The target was a SnoaL-like domain-containing protein from Pseudomonadota: MNSSSKELYTEQIRTYLAALERGDVGAICALFTPDAQIFSPFLGWMKPAPFFAKVNAASGKSTITPIDICVSATGAPRATGYFIYDWGLKDGSAVRFECVDVFEFDENAIIERMIIVYDTYPIRSTVGDKYA

The starting antibody Fv, numbered sequentially along each chain, was: VH: QVQLVQSGAEVKKPGSSVKVSCKASGYTFTEYSISWVRQAPGQGLEWIGGIKPRLGTINYNAKFQGRVTITVDKSTTTAYMELSSLRSEDTAVYFCARSALEEDSPKGQVWGQGTTVTVSS VL: DIQMTQSPSSLSASVGDRVTITCKASQSIYIALAWYQQKPGKAPKFLIYAARLLASGVPDRFSGSGSGTDFTLTISSLQPEDFATYFCQQSRGTSKTFGQGTKLEIK

In silico complex, binder last:
């Protein structure tokens, strides 16, 4: 009914990207429901805490460059964050890719689903065993 | 129109089970969560559990875990809550509720009419 | 489980009064807080979500605020139809616990 929901989704995604950039697993996980589902191209479906623990364990210094945030044209509780990820890995390697995260929200605008979308082909040889 | 219609009142003996149904209509059933909430006479609201059909996740209030089972039948768009090993303190009105979608949802949050369950020996 | 404590348990007020009801969480729930209104013999009515956003059809005399552990529901000018019991509910945990309720009665 009111446009404040779309504004809140935008704020949640900005908060997520800032927390992701600084590696703040606690701040990231606070944005998700505990039973949320995250799809990663390399890891499949995971819950937030174990997923972001794996990301943090694999990560060195990263930079996130936000490009845009889009809200659902249909009014669904869904929004996307589009950004460039300069992902520094702990083994000293680094990768750069464009990423679109698709977020779905619960009735209190807490993230209950996230689908991570990016082209894995350019980075498969760098990243493939980092989550093992 | 969006509607949740619950099964009728039940009188049960201690130690038995009750299964309350919640028939949903007027919306895409798998798009919304269903929660179960109860209220004993003169008491506050108590969340029993909920199901997110799209995600396939079910969560229970720890107080009821082991005694409650929440299921859905997508083909009949019906949610069920079964409570076993009934006690007199399980006497309550049991509600199902559908979550609100965001601002474009025409009805917001929708509640069933309630099902009175009386547990007496 | 996350415990929700409401204050006061009951209060009396007159039409036109400003009324404030609080809800305290036993641990941070960020903004995962909803408010409900319930009249005797009726299902609860959804008022506020995400701590501060009005549900569809709710008059703007209702407002919510807070983040973390301390939350407030305010009715800026009480109307006759607002006499009811009010509940907060958290959705941060896997268990979505309600506060014990605040009964708002006519003075």
């Amino acid at each position: 009914m009111n446009s404040s929901s779309k504004e809140l989704y935008t704020e949640q995604i900005r908060t997520y990207l800032a927390a992701l950039e600084r590696g703040d697993v606690g701040a990231i996980c606070a944005l998700f429901t505990p039973d949320a589902q995250i799809f990663s191209p390399f890891l499949g479906w995971m819950k937030p805490a174990p997923f972001f623990a794996k990301v943090n364990a694999a990560s060195g210094k990263s930079t996130i460059t936000p490009i845009d945030i889009c809200v659902s044209a249909t009014g669904a509780p869904r929004a996307t964050g589009y950004f460039i990820y300069d992902w520094g890995l702990k083994d000293g390697s680094a990768v750069r890719f464009e990423c679109v995260d698709v977020f779905e929200f619960d009735e209190n605008a807490i993230i209950e689903r996230m689908i991570i979308v990016y082209d894995t082909y350019p980075i498969r040889s760098t990243v493939g065993d980092k989550y093992a | 129109q969006v509607q949740l219609v619950q099964s009728g009142a039940e009188v049960k003996k201690p130690g038995s089970s009750v299964k309350v149904s919640c028939k949903a209509s007027g919306y895409t059933f798998t798009e919304y969560s269903i929660s179960w909430v109860r209220q004993a006479p003169g008491q506050g609201l108590e969340w029993i559990g909920g199901i997110k059909p799209r995600l396939g996740t079910i969560n229970y209030n720890a107080k009821f875990q082991g005694r409650v089972t929440i299921t859905v039948d997508k083909s009949t768009t019906t949610a069920y809550m079964e409570l076993s090993s009934l006690r007199s303190e399980d006497t309550a009105v049991y509600f199902c509720a559908r979550s609100a979608l965001e601002e474009d949802s025409p009805k917001g949050q929708v509640w069933g009419q309630g099902t009175t369950v009386t547990v007496s020996s | 489980d996350i415990q929700m404590t409401q204050s006061p348990s009951s209060l009396s007020a007159s039409v036109g009064d400003r009324v404030t009801i609080t809800c305290k969480a036993s641990q941070s729930i960020y903004i995962a807080l909803a408010w409900y209104q319930q009249k005797p013999g009726k299902a609860p009515k959804f008022l506020i979500y995400a701590a501060r956003l009005l549900a569809s059809g709710v008059p703007d005399r209702f407002s919510g605020s807070g983040s973390g552990t301390d939350f407030t529901l305010t009715i800026s000018s009480l109307q006759p139809e607002d006499f009811a019991t009010y509940f907060c509910q958290q959705s941060r945990g896997t268990s979505k616990t309600f506060g014990q309720g605040t009964k708002l009665e006519i003075k």

All structures and binding changes here came from computer predictions of each variant's interface, and none was measured.

The first variant carried heavy Asp104→Ser/Lys107→Arg. In CDR-H3, Asp104 had rested against target Gly75 and hydrogen-bonded to its backbone, while Lys107 had no stable contact. The pair was predicted to be tolerated, and the starting design remained the template, the best design so far and the basis for the next variant. Neither new residue engaged the target, which suggested that the aspartate's hydrogen bond was dispensable.

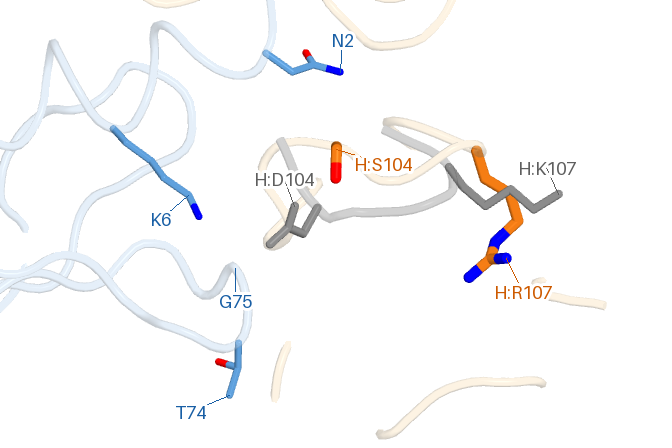
Heavy Asp104→Ser/Lys107→Arg, with old side chains in gray, new ones in orange, and target Asn2, Lys6, Thr74 and Gly75 in blue. The close-ups each come from a single predicted structure, whose polar contacts are dashed; the description keeps to bonds found in a majority of the models.

Next came heavy Arg54→Trp/light Leu33→Tyr. The CDR-H2 arginine had formed a salt bridge with target Glu104, though close to the like charges of target Arg78 and Arg113, and the CDR-L1 leucine had grazed target Asn108. The predicted effect was negative. Tryptophan only brushed target Glu112, and tyrosine stayed as peripheral as leucine. Losing the salt bridge may have outweighed any relief from repulsion, but neither mutation was tried alone.

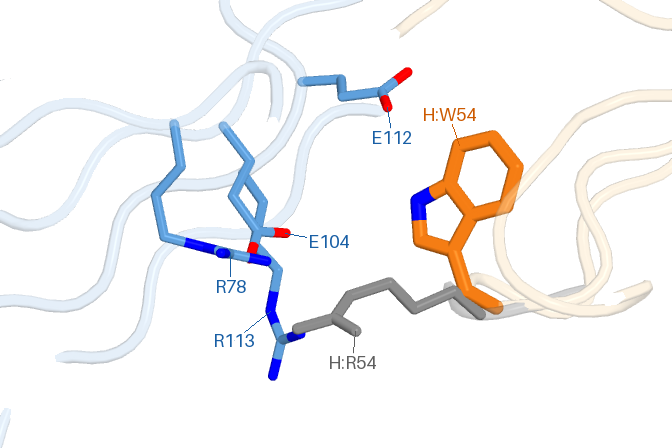
Heavy Arg54→Trp beside target Arg78, Glu104, Glu112 and Arg113.

Light Ala50→Asn/Gly93→Phe changed a CDR-L2 alanine that lay against target Asn108, hydrogen-bonding to it through its own backbone, and a CDR-L3 glycine with no lasting contact. This variant was predicted to be severely damaging. The antibody could no longer be placed reliably on the target, so no new contacts could be read. Crowding near target Asn108 and the loss of glycine's flexibility were both plausible causes.

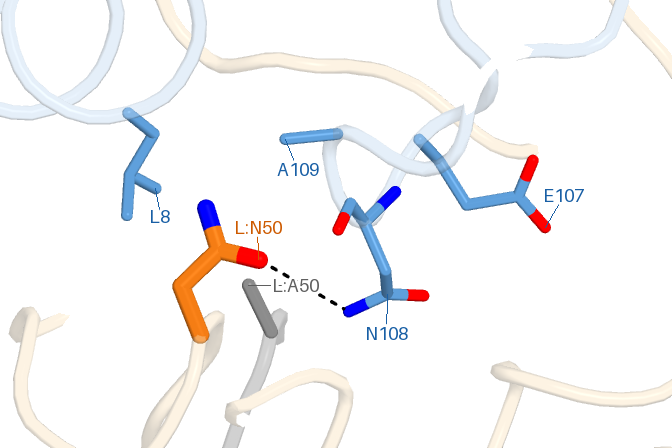
Light Ala50→Asn with target Leu8, Glu107, Asn108 and Ala109.

Heavy Asp104→Ser/light Tyr30→Ser again replaced the aspartate at target Gly75, now together with a CDR-L1 tyrosine that hydrogen-bonded to target Gln12 and leaned on target Gln12, Leu31 and Ile110. The predicted effect was positive, and this variant became the template. Neither serine held a contact, but CDR-H2 engaged more fully: heavy Lys52 packed against target Asp35, heavy Thr57 hydrogen-bonded to it, and the backbone of heavy Leu55 bonded to target Gln37. Removing the bulky ring may have let the antibody settle differently. The earlier neutral result with heavy Ser104 fitted that reading, although the tyrosine mutation was never isolated.

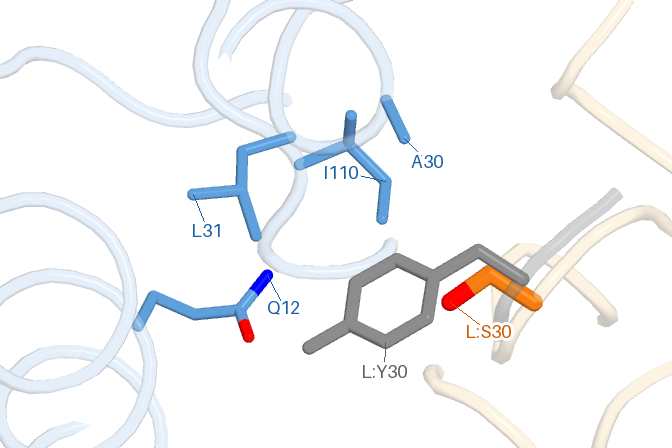
Light Tyr30→Ser near target Gln12, Ala30, Leu31 and Ile110.

In heavy Tyr32→His/light Arg92→Tyr, the original CDR-H1 tyrosine had no steady partner, whereas the CDR-L3 arginine hydrogen-bonded to the backbone of target Phe32. The predicted effect was strongly negative, and no trustworthy binding arrangement emerged. Arginine's long reach suits bonding to a backbone carbonyl, and tyrosine may have been a poor substitute. The histidine could equally have disturbed its own loop.

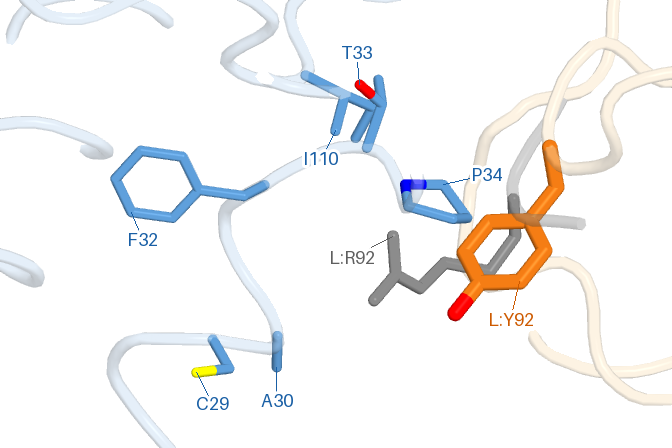
Light Arg92→Tyr with target Cys29, Ala30, Phe32, Thr33, Pro34 and Ile110.

Heavy Pro53→Phe/light Ile29→Val altered residues in CDR-H2 and CDR-L1 that made no consistent contact with the target. The combination was predicted to be advantageous, and both mutations joined the template. The new side chains also stayed off the target, but heavy Leu55 now packed against target Gln37, and heavy Arg54 was no longer close to the positive charge of target Arg113. An indirect adjustment of loop shape seemed likely, with each mutation's share unknown.

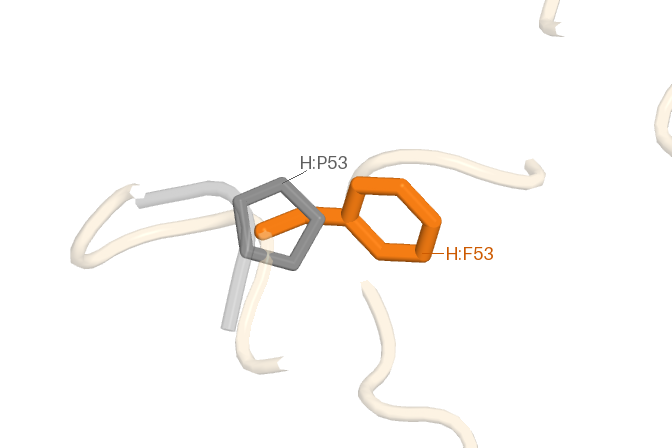
Heavy Pro53→Phe, with no target residue near enough to be drawn.

Heavy Glu102→Gly removed a CDR-H3 side chain that had rested on target Gly75. Its predicted effect was positive, and the glycine was carried forward in the template. It only skimmed target Tyr9, Gly75 and Pro77, but neighboring heavy Glu103 gained a backbone-to-backbone hydrogen bond with target Gly75. Heavy Thr57 also packed against target Asp35, and light Phe46 against target Glu107. Glycine's small size and conformational freedom probably let the loop fit more closely against the target backbone.

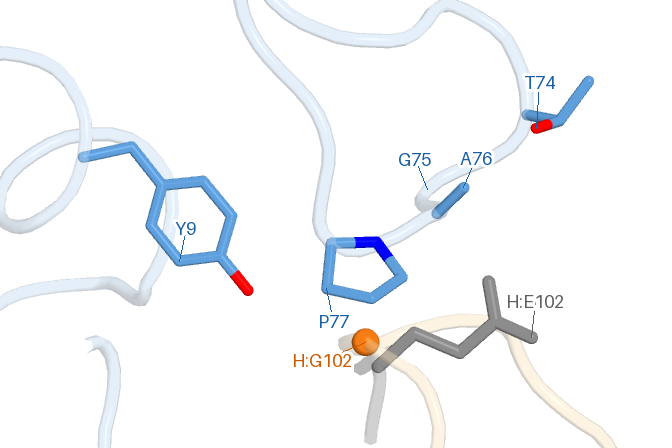
Heavy Glu102→Gly beside target Tyr9 and the loop from Thr74 to Pro77.

Heavy Ser104→Asn revisited a serine that, in the current template, lay against target Gly75. The mutation was predicted to be tolerated, and the template kept serine. Asparagine preserved the contact and added a hydrogen bond to the backbone of target Thr74, while heavy Gln109 lost its packing against target Glu107. Gain and loss may have cancelled, and an exposed hydrogen bond often adds little because it replaces one to water.

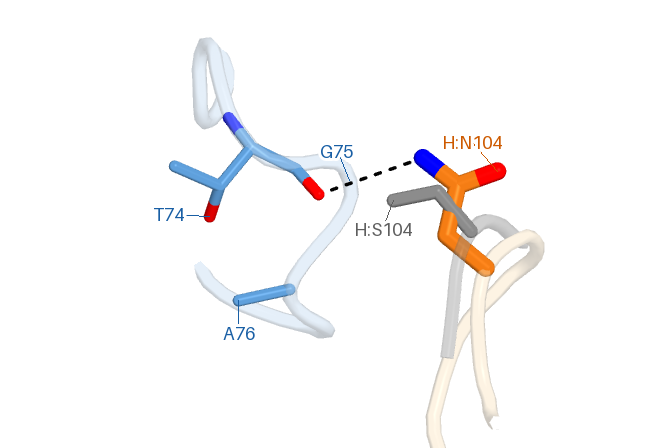
Heavy Ser104→Asn with target Thr74, Gly75 and Ala76.

Heavy Ser99→Tyr enlarged a CDR-H3 residue that had scarcely reached target Glu107. It was predicted to be damaging. The ring packed against that glutamate, and light Lys96 gained a salt bridge to it. However, heavy Ala100 lost both its backbone hydrogen bond and its packing there, and heavy Gln109 lost its hydrogen bond. The tyrosine apparently displaced an arrangement worth more than the contacts it created.

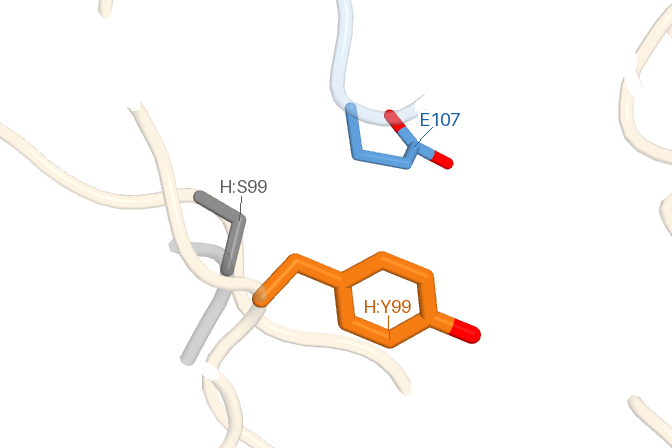
Heavy Ser99→Tyr and target Glu107.

Further along that loop, heavy Ala100→Ile/Leu101→Phe replaced the alanine holding target Glu107 and a leucine resting on target Pro77. The predicted effect was neutral, leaving the template unchanged. Isoleucine kept the backbone bond and packing, phenylalanine covered target Ala76 as well as Pro77, and light Arg92 gained a bond to the backbone of target Ala30. Meanwhile, heavy Gln109 and light Phe46 stopped packing against target Glu107, as did light Ile31 against target Ile110. The extra bulk seemed to redistribute contact without improving the fit.

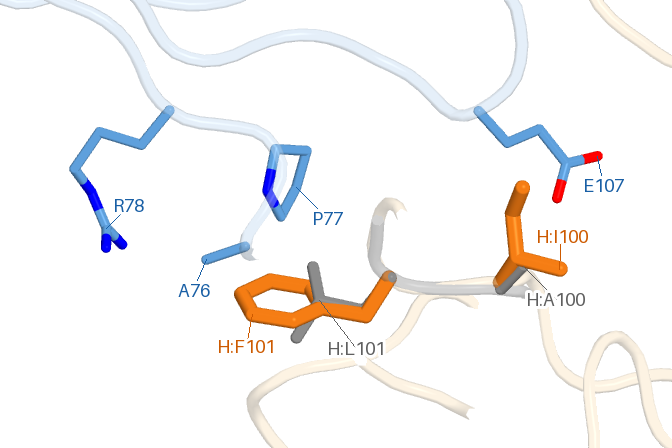
Heavy Ala100→Ile/Leu101→Phe near target Ala76, Pro77, Arg78 and Glu107.

Light Tyr49→Leu changed a framework residue with only glancing contacts to target Ser5, Glu107 and Asn108. Here the predicted effect was negative. Leucine still brushed the latter two, but light Ile31 lost its packing against target Leu8 and Ile110, and heavy Gln109 its packing against target Glu107. The aromatic ring may have supported the surrounding loops despite doing little at the interface itself.

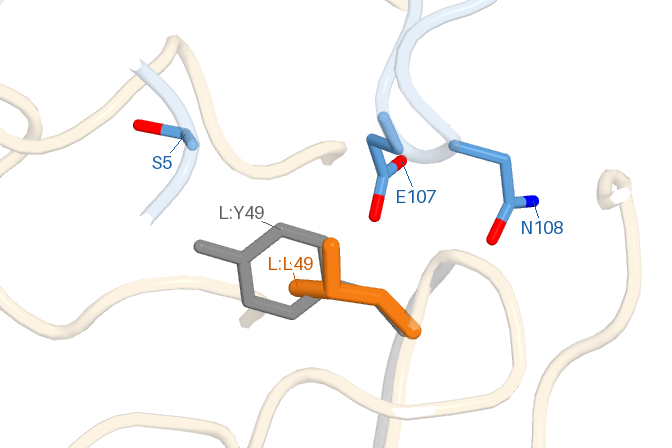
Light Tyr49→Leu with target Ser5, Glu107 and Asn108.

Heavy Asn59→Gln lengthened a CDR-H2 amide that hydrogen-bonded to target Asp35. This was predicted to be tolerated, but was not carried forward. Glutamine lay against the aspartate without the bond, light Thr94 gained contact with target Pro34, and light Arg52 lost its salt bridge to target Glu11. The new packing perhaps made up for the lost polar interactions.

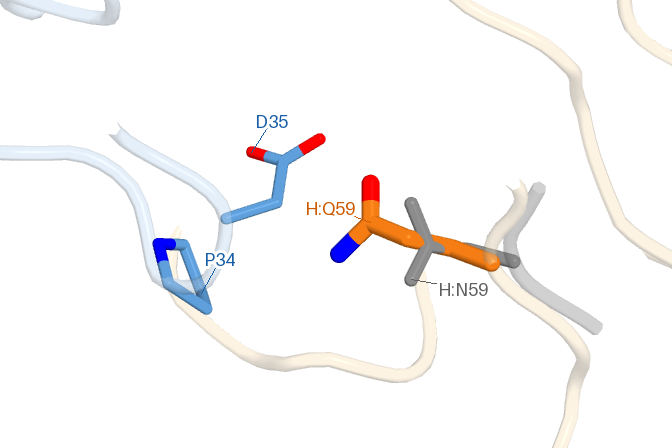
Heavy Asn59→Gln beside target Pro34 and Asp35.

Heavy Ala100→Ser added a hydroxyl to the residue that packed against target Glu107 and bonded to it through its backbone. Predicted binding was essentially unchanged, so alanine stayed in the template. Serine retained both interactions, though heavy Gln109 no longer packed against the glutamate. Together with the isoleucine variant, this suggested that the backbone mattered more here than the side chain.

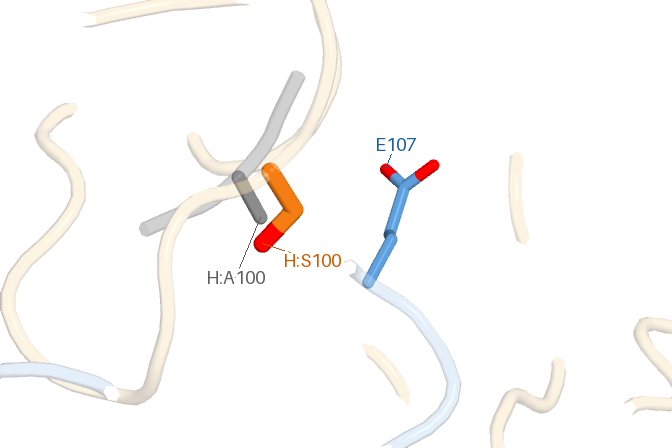
Heavy Ala100→Ser and target Glu107.

Heavy Thr57→Asp replaced the CDR-H2 threonine that both hydrogen-bonded to and packed against target Asp35. The mutation was predicted to be highly damaging. It put two negative charges side by side, and heavy Lys52 and Leu55 also lost their packing against target Asp35. Exchanging a hydrogen-bond donor for a repelling carboxylate probably loosened the whole patch.

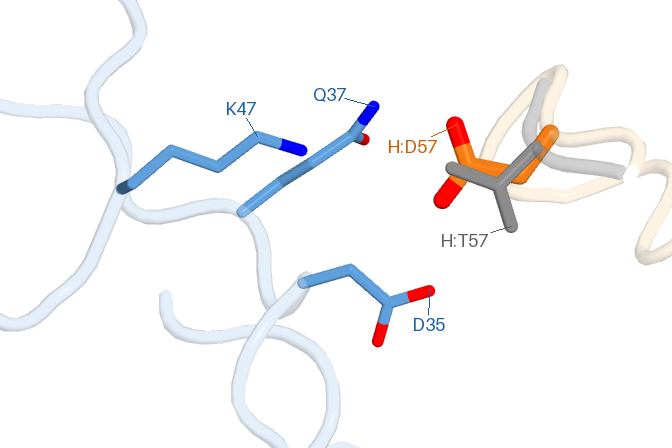
Heavy Thr57→Asp near target Asp35, Gln37 and Lys47.

The best design overall was therefore the template carrying heavy Pro53→Phe/Glu102→Gly/Asp104→Ser and light Ile29→Val/Tyr30→Ser. Its interface was modelled with confidence, and its predicted advantage over the start was large.

Its sequence was: VH: QVQLVQSGAEVKKPGSSVKVSCKASGYTFTEYSISWVRQAPGQGLEWIGGIKFRLGTINYNAKFQGRVTITVDKSTTTAYMELSSLRSEDTAVYFCARSALGESSPKGQVWGQGTTVTVSS VL: DIQMTQSPSSLSASVGDRVTITCKASQSVSIALAWYQQKPGKAPKFLIYAARLLASGVPDRFSGSGSGTDFTLTISSLQPEDFATYFCQQSRGTSKTFGQGTKLEIK

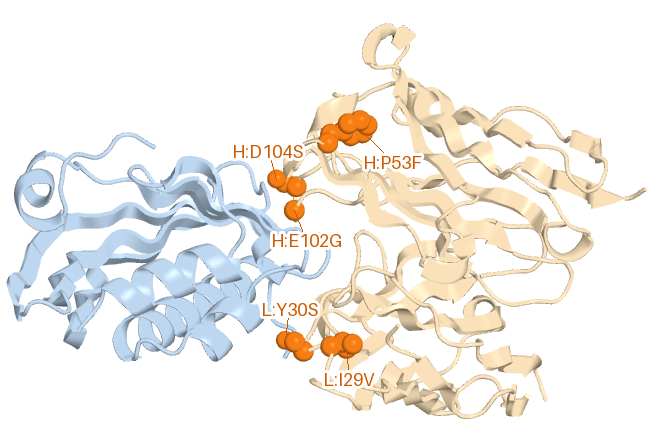
The final complex, with the target in pale blue, the antibody in pale orange and side chains that differ from the start as orange spheres.

The predictions favored a binder that met target Asp35 with positive charge and neutral hydrogen-bond donors, supplied by heavy Lys52, Thr57 and the more replaceable Asn59. Beside them, heavy Leu55 provided hydrophobic packing, while heavy Lys52 and Arg54 formed salt bridges with target Glu112 and Glu104, respectively. Target Glu107 was held by the backbone of heavy Ala100 and the amide of heavy Gln109, with a small residue preferred at heavy position 99. The target loop around Gly75 and Pro77 suited a hydrophobic residue at heavy 101 and glycine at heavy 102.

In the favored light chain, nonpolar Ile31, Ala32 and Leu53 covered target Leu8 and Ile110, apparently helped by aromatic light Tyr49. Light Ala50 and Ser91 hydrogen-bonded to target Asn108, and light Arg52 and Arg92 reached target Glu11 and the Phe32 backbone. The predictions argued against an acidic residue at heavy 57, a bulky ring at heavy 99 and leucine at light 49. Less certainly, because those mutations came in pairs, they also disfavored enlarging light Ala50 or exchanging heavy Arg54 or light Arg92 for an aromatic residue.